# Reshaping a minibinder for a bacterial hydrolase, one side chain at a time

The starting design is a helical, 63-residue minibinder that lays its second helix across a bacterial hydrolase, with its third helix alongside. All structures and outcomes here are computed rather than measured, and real binding may differ.

Target sequence: MSRIKEKFWLDSGSAALVIIDAQEKLAPAMDTALYQQLLLNSELLIEGFQAMNLPIIATEQYPKGLGNTVPELKRGTDQACIEKVAFSCCGEENFVAALEKTGARQVVITGMETHVCVFQTVLDLLDRGYVVHLVRDAVASRFVSDYENAISTAARAGAVITTTEMALFQLVKVAGGDAFKTVSKLVRRRTP

Starting binder: MESLAERAVRELEELAEEMLGGPRASALTFFLQIVQALLAKGMDEAEIERDVREVIRDARESR

This is the structural model for those sequences.
């Protein structure tokens, strides 16, 4: 008998953060509002995962052309930064190996573009048996319509569509501990 | 009249077409789409030209 939590939960013993192609030359092409929210929320996720000693893997698509990960998110490259030319991260063997080395069963996805590298990675990870949490407020596309369709289709494929706060508080679980205090401090940086 | 950035992008289009089926085809095609979007948004054309020229040079010099 499967439990609903097995399909939708994040566990600090089992989760990894993946930051897809958050690169200098790609960023200015994105929808402005989606990118601004991606930038803040990815920074919160990076700091939260680091504070909880959880794995973080970044990717960079063709950095010779598209540049490196943006300065605001550079801390997310400290553990692993994988260069790729494939759209899906799973098309790069070094990414597959890095993810397997973490031992994670749950993957929290951020980055861009939502409907290209992000979406194809979501499908590949689902096919590989991972629980995939797509953070809808930490992904961006050049066009909002492509972003919206990718979110909808990923949900139908079996991804958990989530938000930055949902993911962080699922990892914390209880109020009052050190992790809760850290996450509470982080989320106060989100402004109306 | 075609700007310097537009000429560079057209040259990149031709190179990407020549390299279809190669190991870098998807990356060049994606980069092309991004610089075309940046041009359409009126971003810094001198920077776009410079970046495109560097990618063209790198792609031609690869072994």
């Amino acid at each position: 008998m499967s439990r609903i939590k097995e399909k939708f939960w994040l566990d600090s013993g089992s989760a990894a953060l993946v930051i897809i192609d958050a690169q200098e030359k790609l960023a200015p092409a994105m929808d402005t509002a989606l990118y601004q929210q991606l930038l803040l929320n990815s920074e919160l996720l990076i700091e939260g995962f680091q504070a909880m000693n959880l794995p973080i893997i970044a990717t960079e698509q063709y950095p010779k052309g598209l540049g490196n990960t943006v300065p605001e998110l550079k801390r997310g490259t400290d553990q692993a930064c994988i260069e790729k030319v494939a759209f899906s991260c799973c098309g790069e063997e070094n990414f597959v190996a890095a993810l397997e080395k973490t031992g994670a069963r749950q993957v929290v996805i951020t980055g861009m573009e939502t409907h290209v590298c992000v979406f194809q990675t979501v499908l590949d990870l689902l096919d590989r048996g991972y629980v995939v949490h797509l953070v809808r407020d930490a992904v961006a596309s050049r066009f909002v319509s492509d972003y919206e369709n990718a979110i909808s289709t990923a949900a139908r494929a079996g991804a958990v569509i989530t938000t930055t706060e949902m993911a962080l508080f699922q990892l914390v679980k209880v109020a009052g501990g050190d992790a809760f205090k850290t996450v509470s401090k982080l989320v106060r940086r989100r402004t109306p | 009249m075609e700007s310097l950035a537009e000429r560079a992008v057209r040259e990149l289009e031709e190179l990407a077409e020549e390299m279809l089926g190669g190991p870098r085809a998807s990356a060049l095609t994606f980069f092309l789409q991004i610089v075309q979007a940046l041009l359409a948004k009126g971003m810094d054309e001198a920077e776009i030209e410079r970046d495109v020229r560097e990618v063209i040079r790198d792609a031609r010099e690869s072994r």

On the second helix, Phe30, Phe31 and Ile34 gather around the target's Leu66. The binder's Ser26, Ala27 and Leu28 cover a patch formed by target Tyr62, Val85 and Phe87, while its Leu38 and Lys41 meet the target from Pro28 to Met30. From the third helix, Glu47 and Asp51 form salt bridges with target Lys25, and Asp58 with target Lys64.

## V55M

Does V55M improve or worsen predicted binding?

Result: It worsens it. The binder's Val55 rests against target Tyr62, and with methionine there the complex has no reliably predicted arrangement. The longer chain may not fit, though there are no dependable new contacts to confirm that. Valine stays.

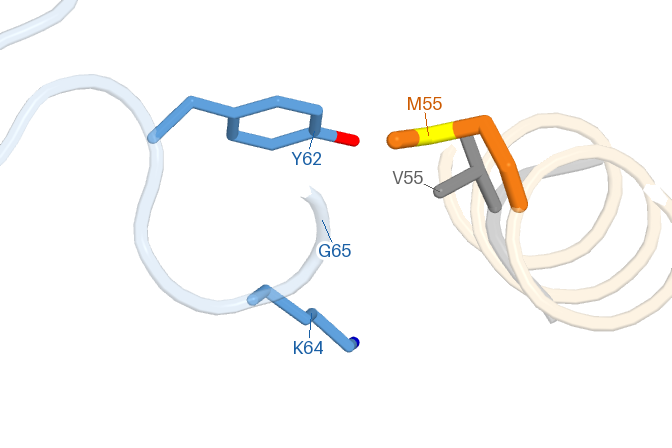
V55M near target Tyr62, Lys64 and Gly65, with the old side chain gray, the new one orange and target residues blue. Here and below, any dashes link polar atoms that lie close in one sampled model; the discussion ignores those that don't recur across predictions.

## F30Y

Is the F30Y variant predicted to improve on the baseline?

Result: Yes, it is an improvement. The binder's ring keeps its contacts with target Leu26, Leu66 and Phe87, gives up Gln61 and gains a hydrogen bond to Glu113. Binder Ile34 also picks up target Arg142.

Tyrosine is phenylalanine with a hydroxyl at its tip, which plausibly suits a greasy pocket with an acid within reach. This variant becomes the baseline.

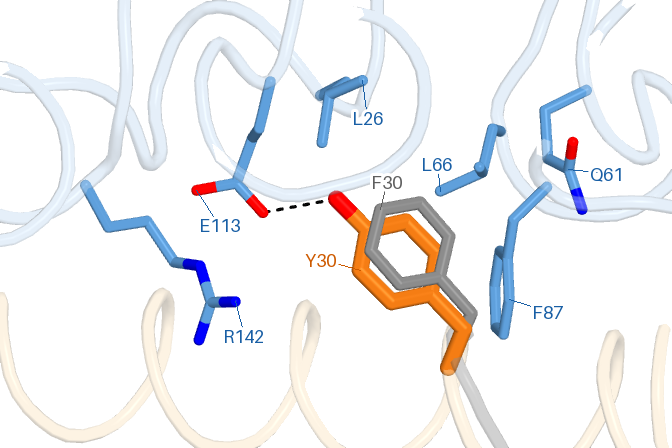
F30Y among target Leu26, Gln61, Leu66, Phe87, Glu113 and Arg142.

## E13R

Does computed binding rise after E13R?

Result: No, it stays flat. Position 13 is on the binder's first helix, where neither glutamate nor arginine makes lasting contact with the target. That probably explains why reversing the charge matters so little. The baseline keeps Glu13.

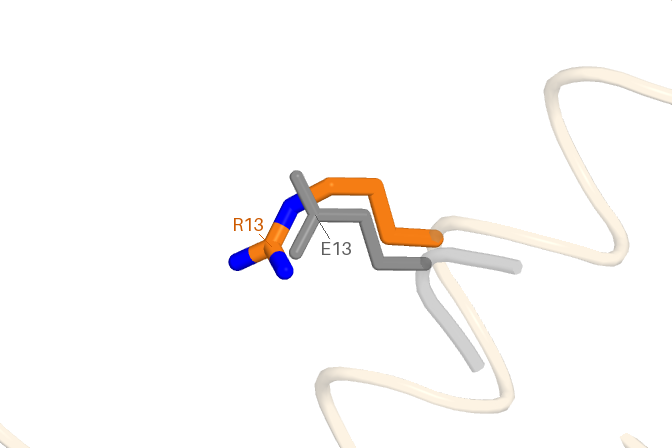
E13R, with no target residue close enough to be drawn.

## R24H

Is the R24H variant worth synthesizing for tighter binding?

Result: Probably not; predicted binding looks unchanged. Arg24, early in the binder's second helix, only grazes target Tyr62, and histidine only brushes target Val85. One marginal contact seems to replace another, and the mutation is not kept.

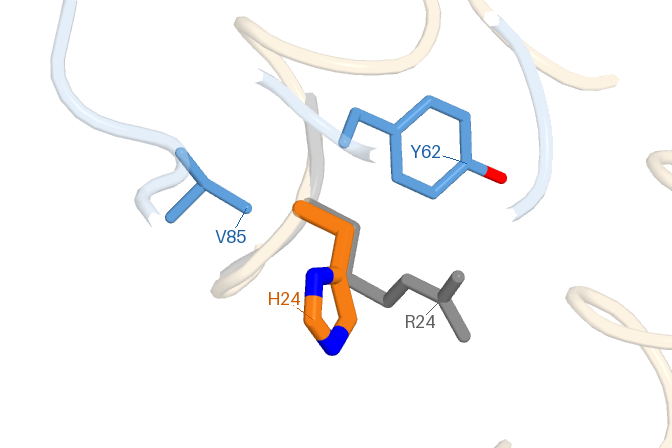
R24H beside target Tyr62 and Val85.

## I34M

Does I34M strengthen or weaken modelled binding?

Result: It weakens it. At binder position 34, both side chains touch target Leu26, Leu66 and Arg142, so the contacts do not explain the loss. Flexible methionine may cost more to hold still than branched isoleucine. Ile34 stays.

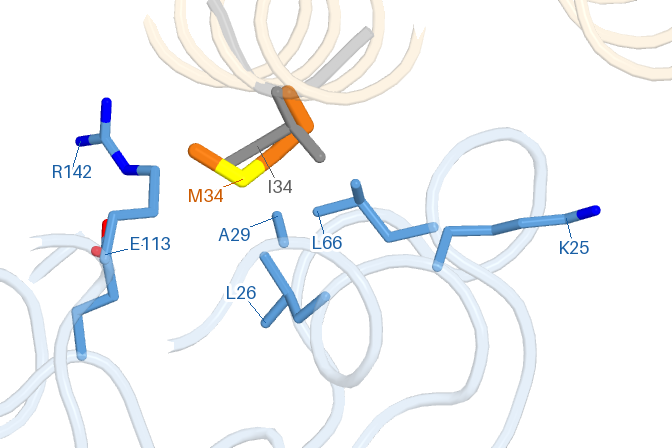
I34M with target residues including Leu26, Ala29, Leu66 and Arg142.

## Y30K

Is Y30K expected to beat the baseline?

Result: No, the two are roughly equal. The binder's lysine forms a salt bridge with target Glu113 and touches Gln61, but it loses the ring's packing against Leu26, Leu66 and Phe87 and sits near the like charge of Arg142.

The surroundings shift too. The hydrogen bond to the backbone of target Val85 passes from binder Ser26 to Ala27, binder Leu28 and Phe31 leave target Tyr62, and binder Ile34 reaches target Ala29. Gains and losses appear to cancel, and Tyr30 remains.

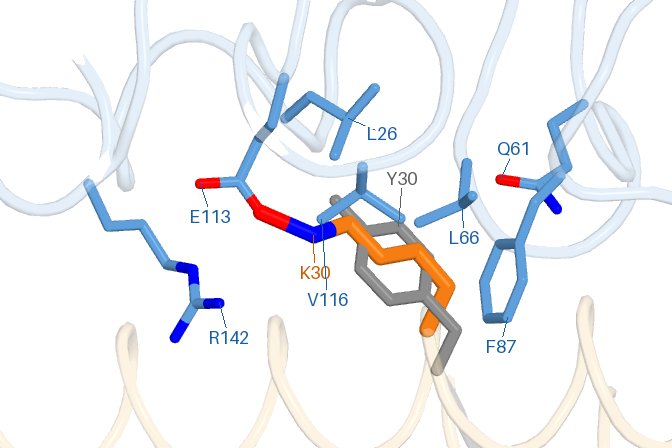
Y30K with target residues including Leu26, Gln61, Phe87, Glu113 and Arg142.

## Y30W

Does predicted affinity rise after Y30W?

Result: No, it falls sharply. Tryptophan at binder position 30 keeps tyrosine's partners, including the hydrogen bond to target Glu113, and adds packing against Gln61, Glu113 and Cys117. Binder Ile34 gains target Ala29, while binder Phe31 loses target Tyr62.

The double ring may be too bulky for the pocket, touching more residues while seating the helix less well. The baseline keeps tyrosine.

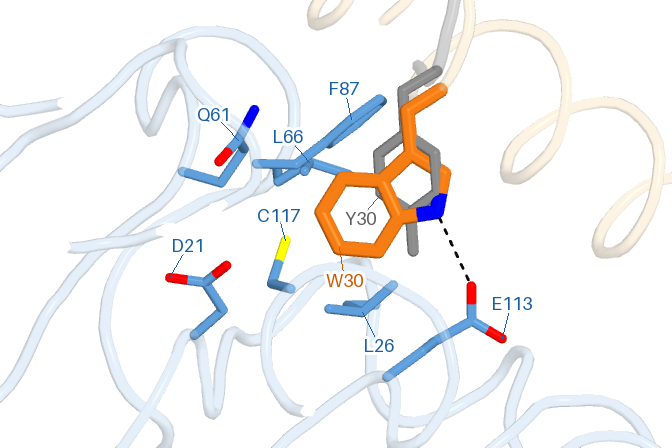
Y30W with target residues including Leu26, Gln61, Leu66, Phe87, Glu113 and Cys117.

## S26A

If the goal is tighter binding, is S26A worth making?

Result: Probably not; computed binding is about the same. Without its hydroxyl, binder residue 26 loses the hydrogen bond to the backbone of target Val85 but still leans on Phe87. That bond seems to add little, perhaps because water is an equally good partner. Serine is retained.

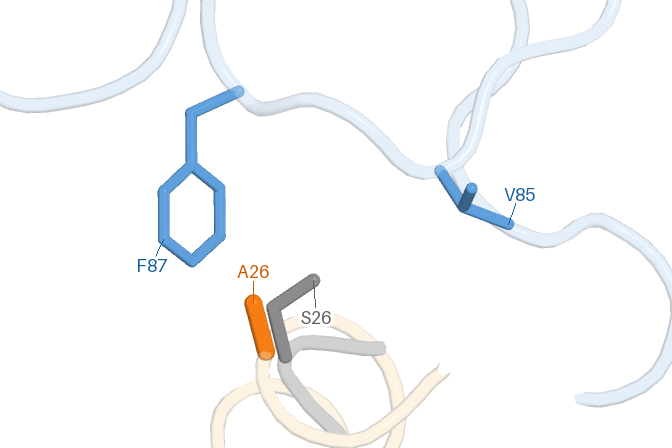
S26A next to target Val85 and Phe87.

## D51E

Does D51E help or hurt predicted binding?

Result: It hurts. At this position on the binder's third helix, either acid lies against target Lys25 and forms a salt bridge with it, so the contacts offer no clear cause. Since aspartate already reaches, glutamate's extra carbon may only add flexibility. Asp51 stays.

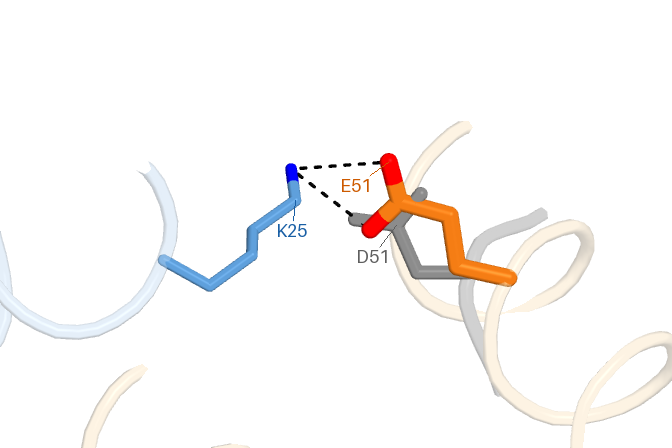
D51E beside target Lys25.

## R24L

Is the R24L variant predicted to outperform the baseline?

Result: Yes, it is a step forward. Where the binder's Arg24 only skims target Tyr62, leucine settles against it, although binder Phe31 loses its own contact with that residue.

An aromatic ring is a good partner for a nonpolar side chain. Histidine also removes the arginine, yet brings no benefit, which suggests that leucine's packing is what counts. R24L joins F30Y in the baseline.

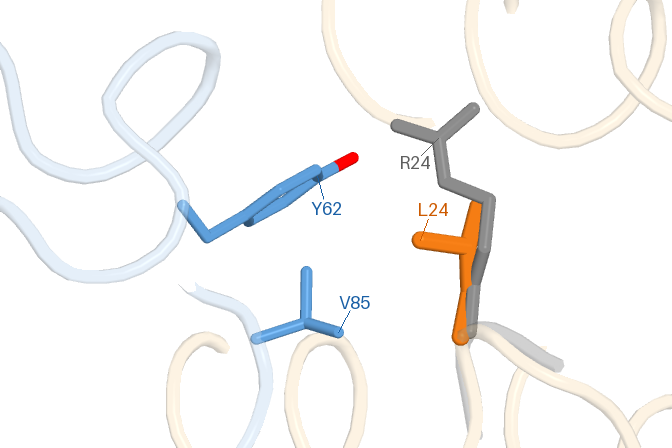
R24L beside target Tyr62 and Val85.

## A27E

Does modelled binding go up with A27E?

Result: No, it goes down. Like alanine, the binder's new glutamate touches target Tyr62 and Val85, but its neighbours rearrange. Binder Ser26 and Leu28 lose their packing against target Phe87 and Tyr62, respectively, while binder Phe31 and Lys41 gain target Tyr62 and Ala29.

A larger, charged group is probably a poor match for this snug, largely nonpolar spot. Ala27 is kept.

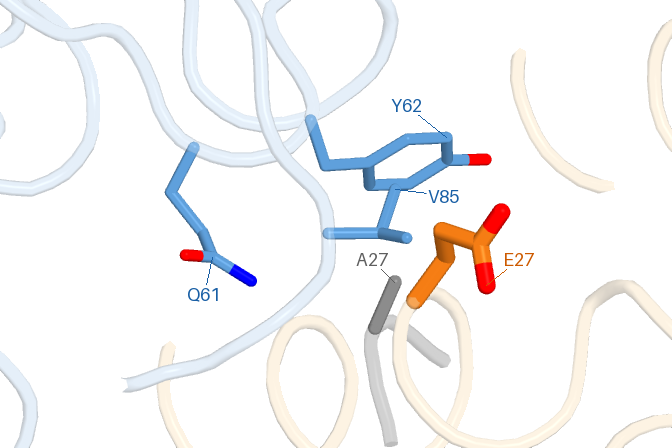
A27E among target Gln61, Tyr62 and Val85.

## Y30W alongside Leu24

With Leu24 in the binder, is the Y30W variant worth synthesizing?

Result: No, it is expected to bind worse. Tryptophan again hydrogen-bonds to target Glu113 and extends to Gln61 and Cys117. Binder Leu24 gains target Val85, and binder Ile34 and Lys41 gain target Ala29, but binder Ser26 loses its hydrogen bond.

That bond looks dispensable in S26A, so crowding at position 30 remains the likelier cause. Tyr30 stays.

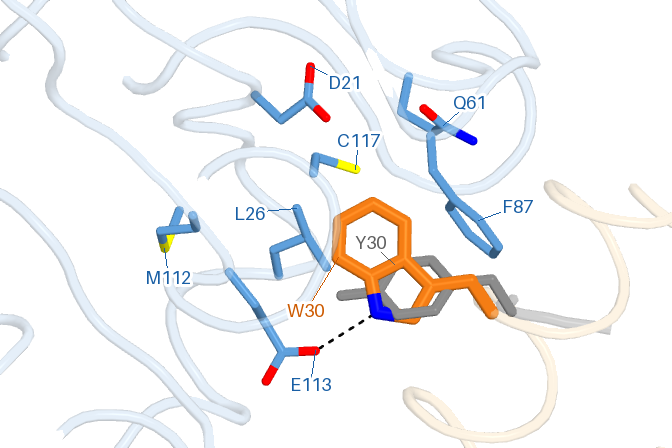
Y30W with target residues including Leu26, Gln61, Phe87, Met112, Glu113 and Cys117.

## E13R alongside Leu24

On this baseline, does E13R improve or worsen predicted binding?

Result: Neither; it looks neutral. Binder residue 13 again has no stable partner on the target with either charge, and the mutation is left out.

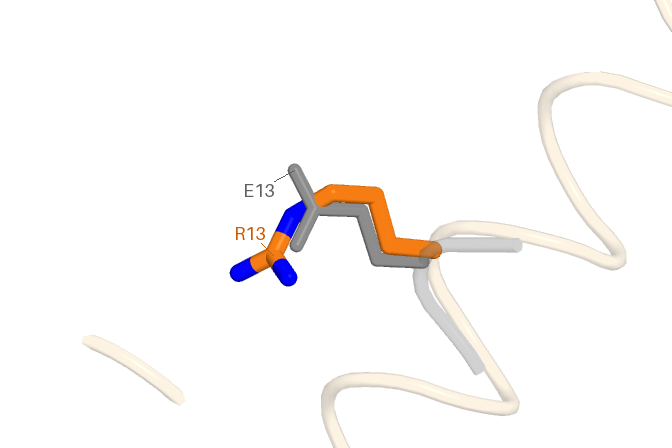
E13R, with no target residue near enough to appear.

## L38S

Is L38S computed to be an improvement on the baseline?

Result: No, it is a step backward. The binder's Leu38 covers target Pro28 and Ala29, whereas serine scarcely reaches Ala29. Binder Lys41 gains contact with that alanine, but apparently cannot replace the lost hydrophobic cover. Leucine remains.

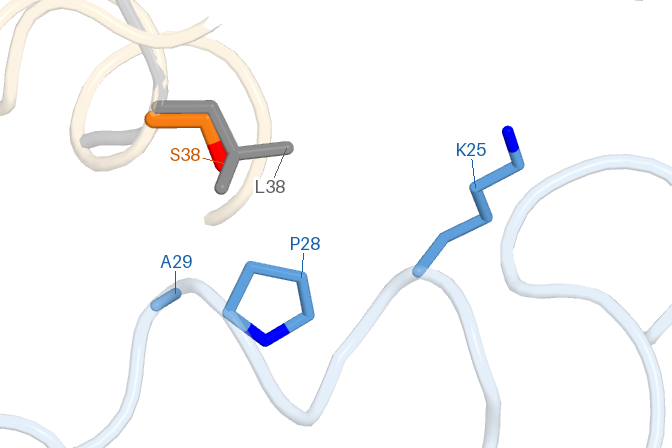
L38S near target Lys25, Pro28 and Ala29.

## L28A

Does predicted binding rise after L28A?

Result: No, it falls. The binder's Leu28 lies against target Tyr62, while alanine has no persistent contact with the target. Binder Lys41 adds packing and a hydrogen bond to target Ala29, but the loss at Tyr62 seems to outweigh them. Leu28 stays.

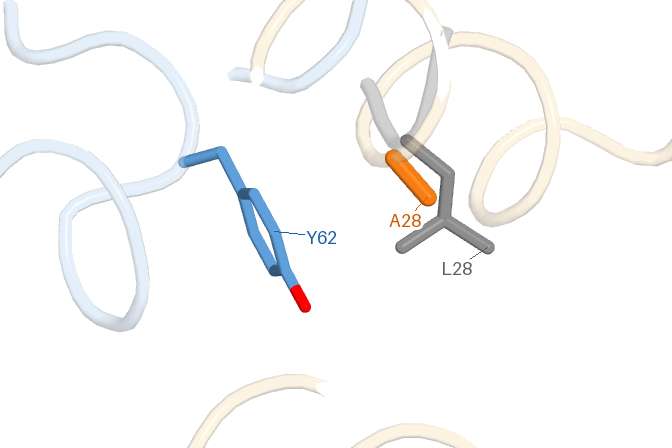
L28A beside target Tyr62.

## F30Y and R24L together

The best design carries F30Y and R24L. It is predicted to bind far better than the starting design, and its interface is modelled with confidence.

Final binder: MESLAERAVRELEELAEEMLGGPLASALTYFLQIVQALLAKGMDEAEIERDVREVIRDARESR

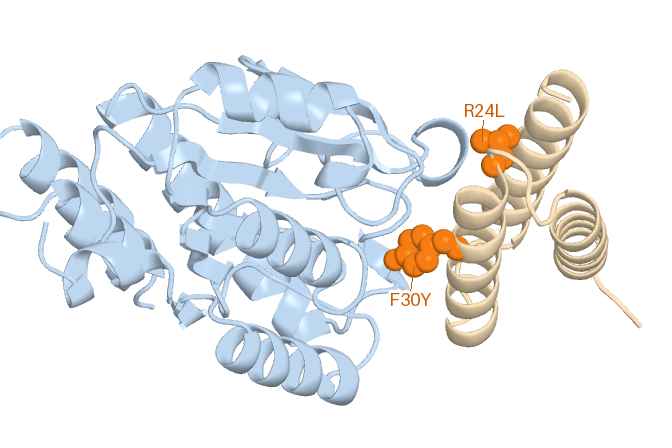
The final complex, with the target pale blue, the binder pale orange and the binder's Leu24 and Tyr30 side chains as orange spheres.

## What this target wants from a binder

The predictions favor a largely nonpolar second helix with tyrosine at position 30, its ring against target Leu26, Leu66 and Phe87 and its hydroxyl within reach of Glu113. Lysine does about as well and also engages that acid. Phenylalanine does less well, and tryptophan is disfavored on both baselines.

Around target Tyr62, they favor aliphatic binder residues: Leu24, Leu28, Val55 and a small Ala27. Farther along, the binder's branched Ile34 suits target Leu26 and Leu66, its Leu38 covers target Pro28 and Ala29, and its short Asp51 pairs with target Lys25. The Ser26 hydroxyl and the charge at position 13 of the binder appear to matter little.

The changes to avoid, by these predictions, are shrinking Leu28 or Leu38, putting glutamate at position 27, and lengthening side chains that already reach their partners, as in I34M, D51E and V55M.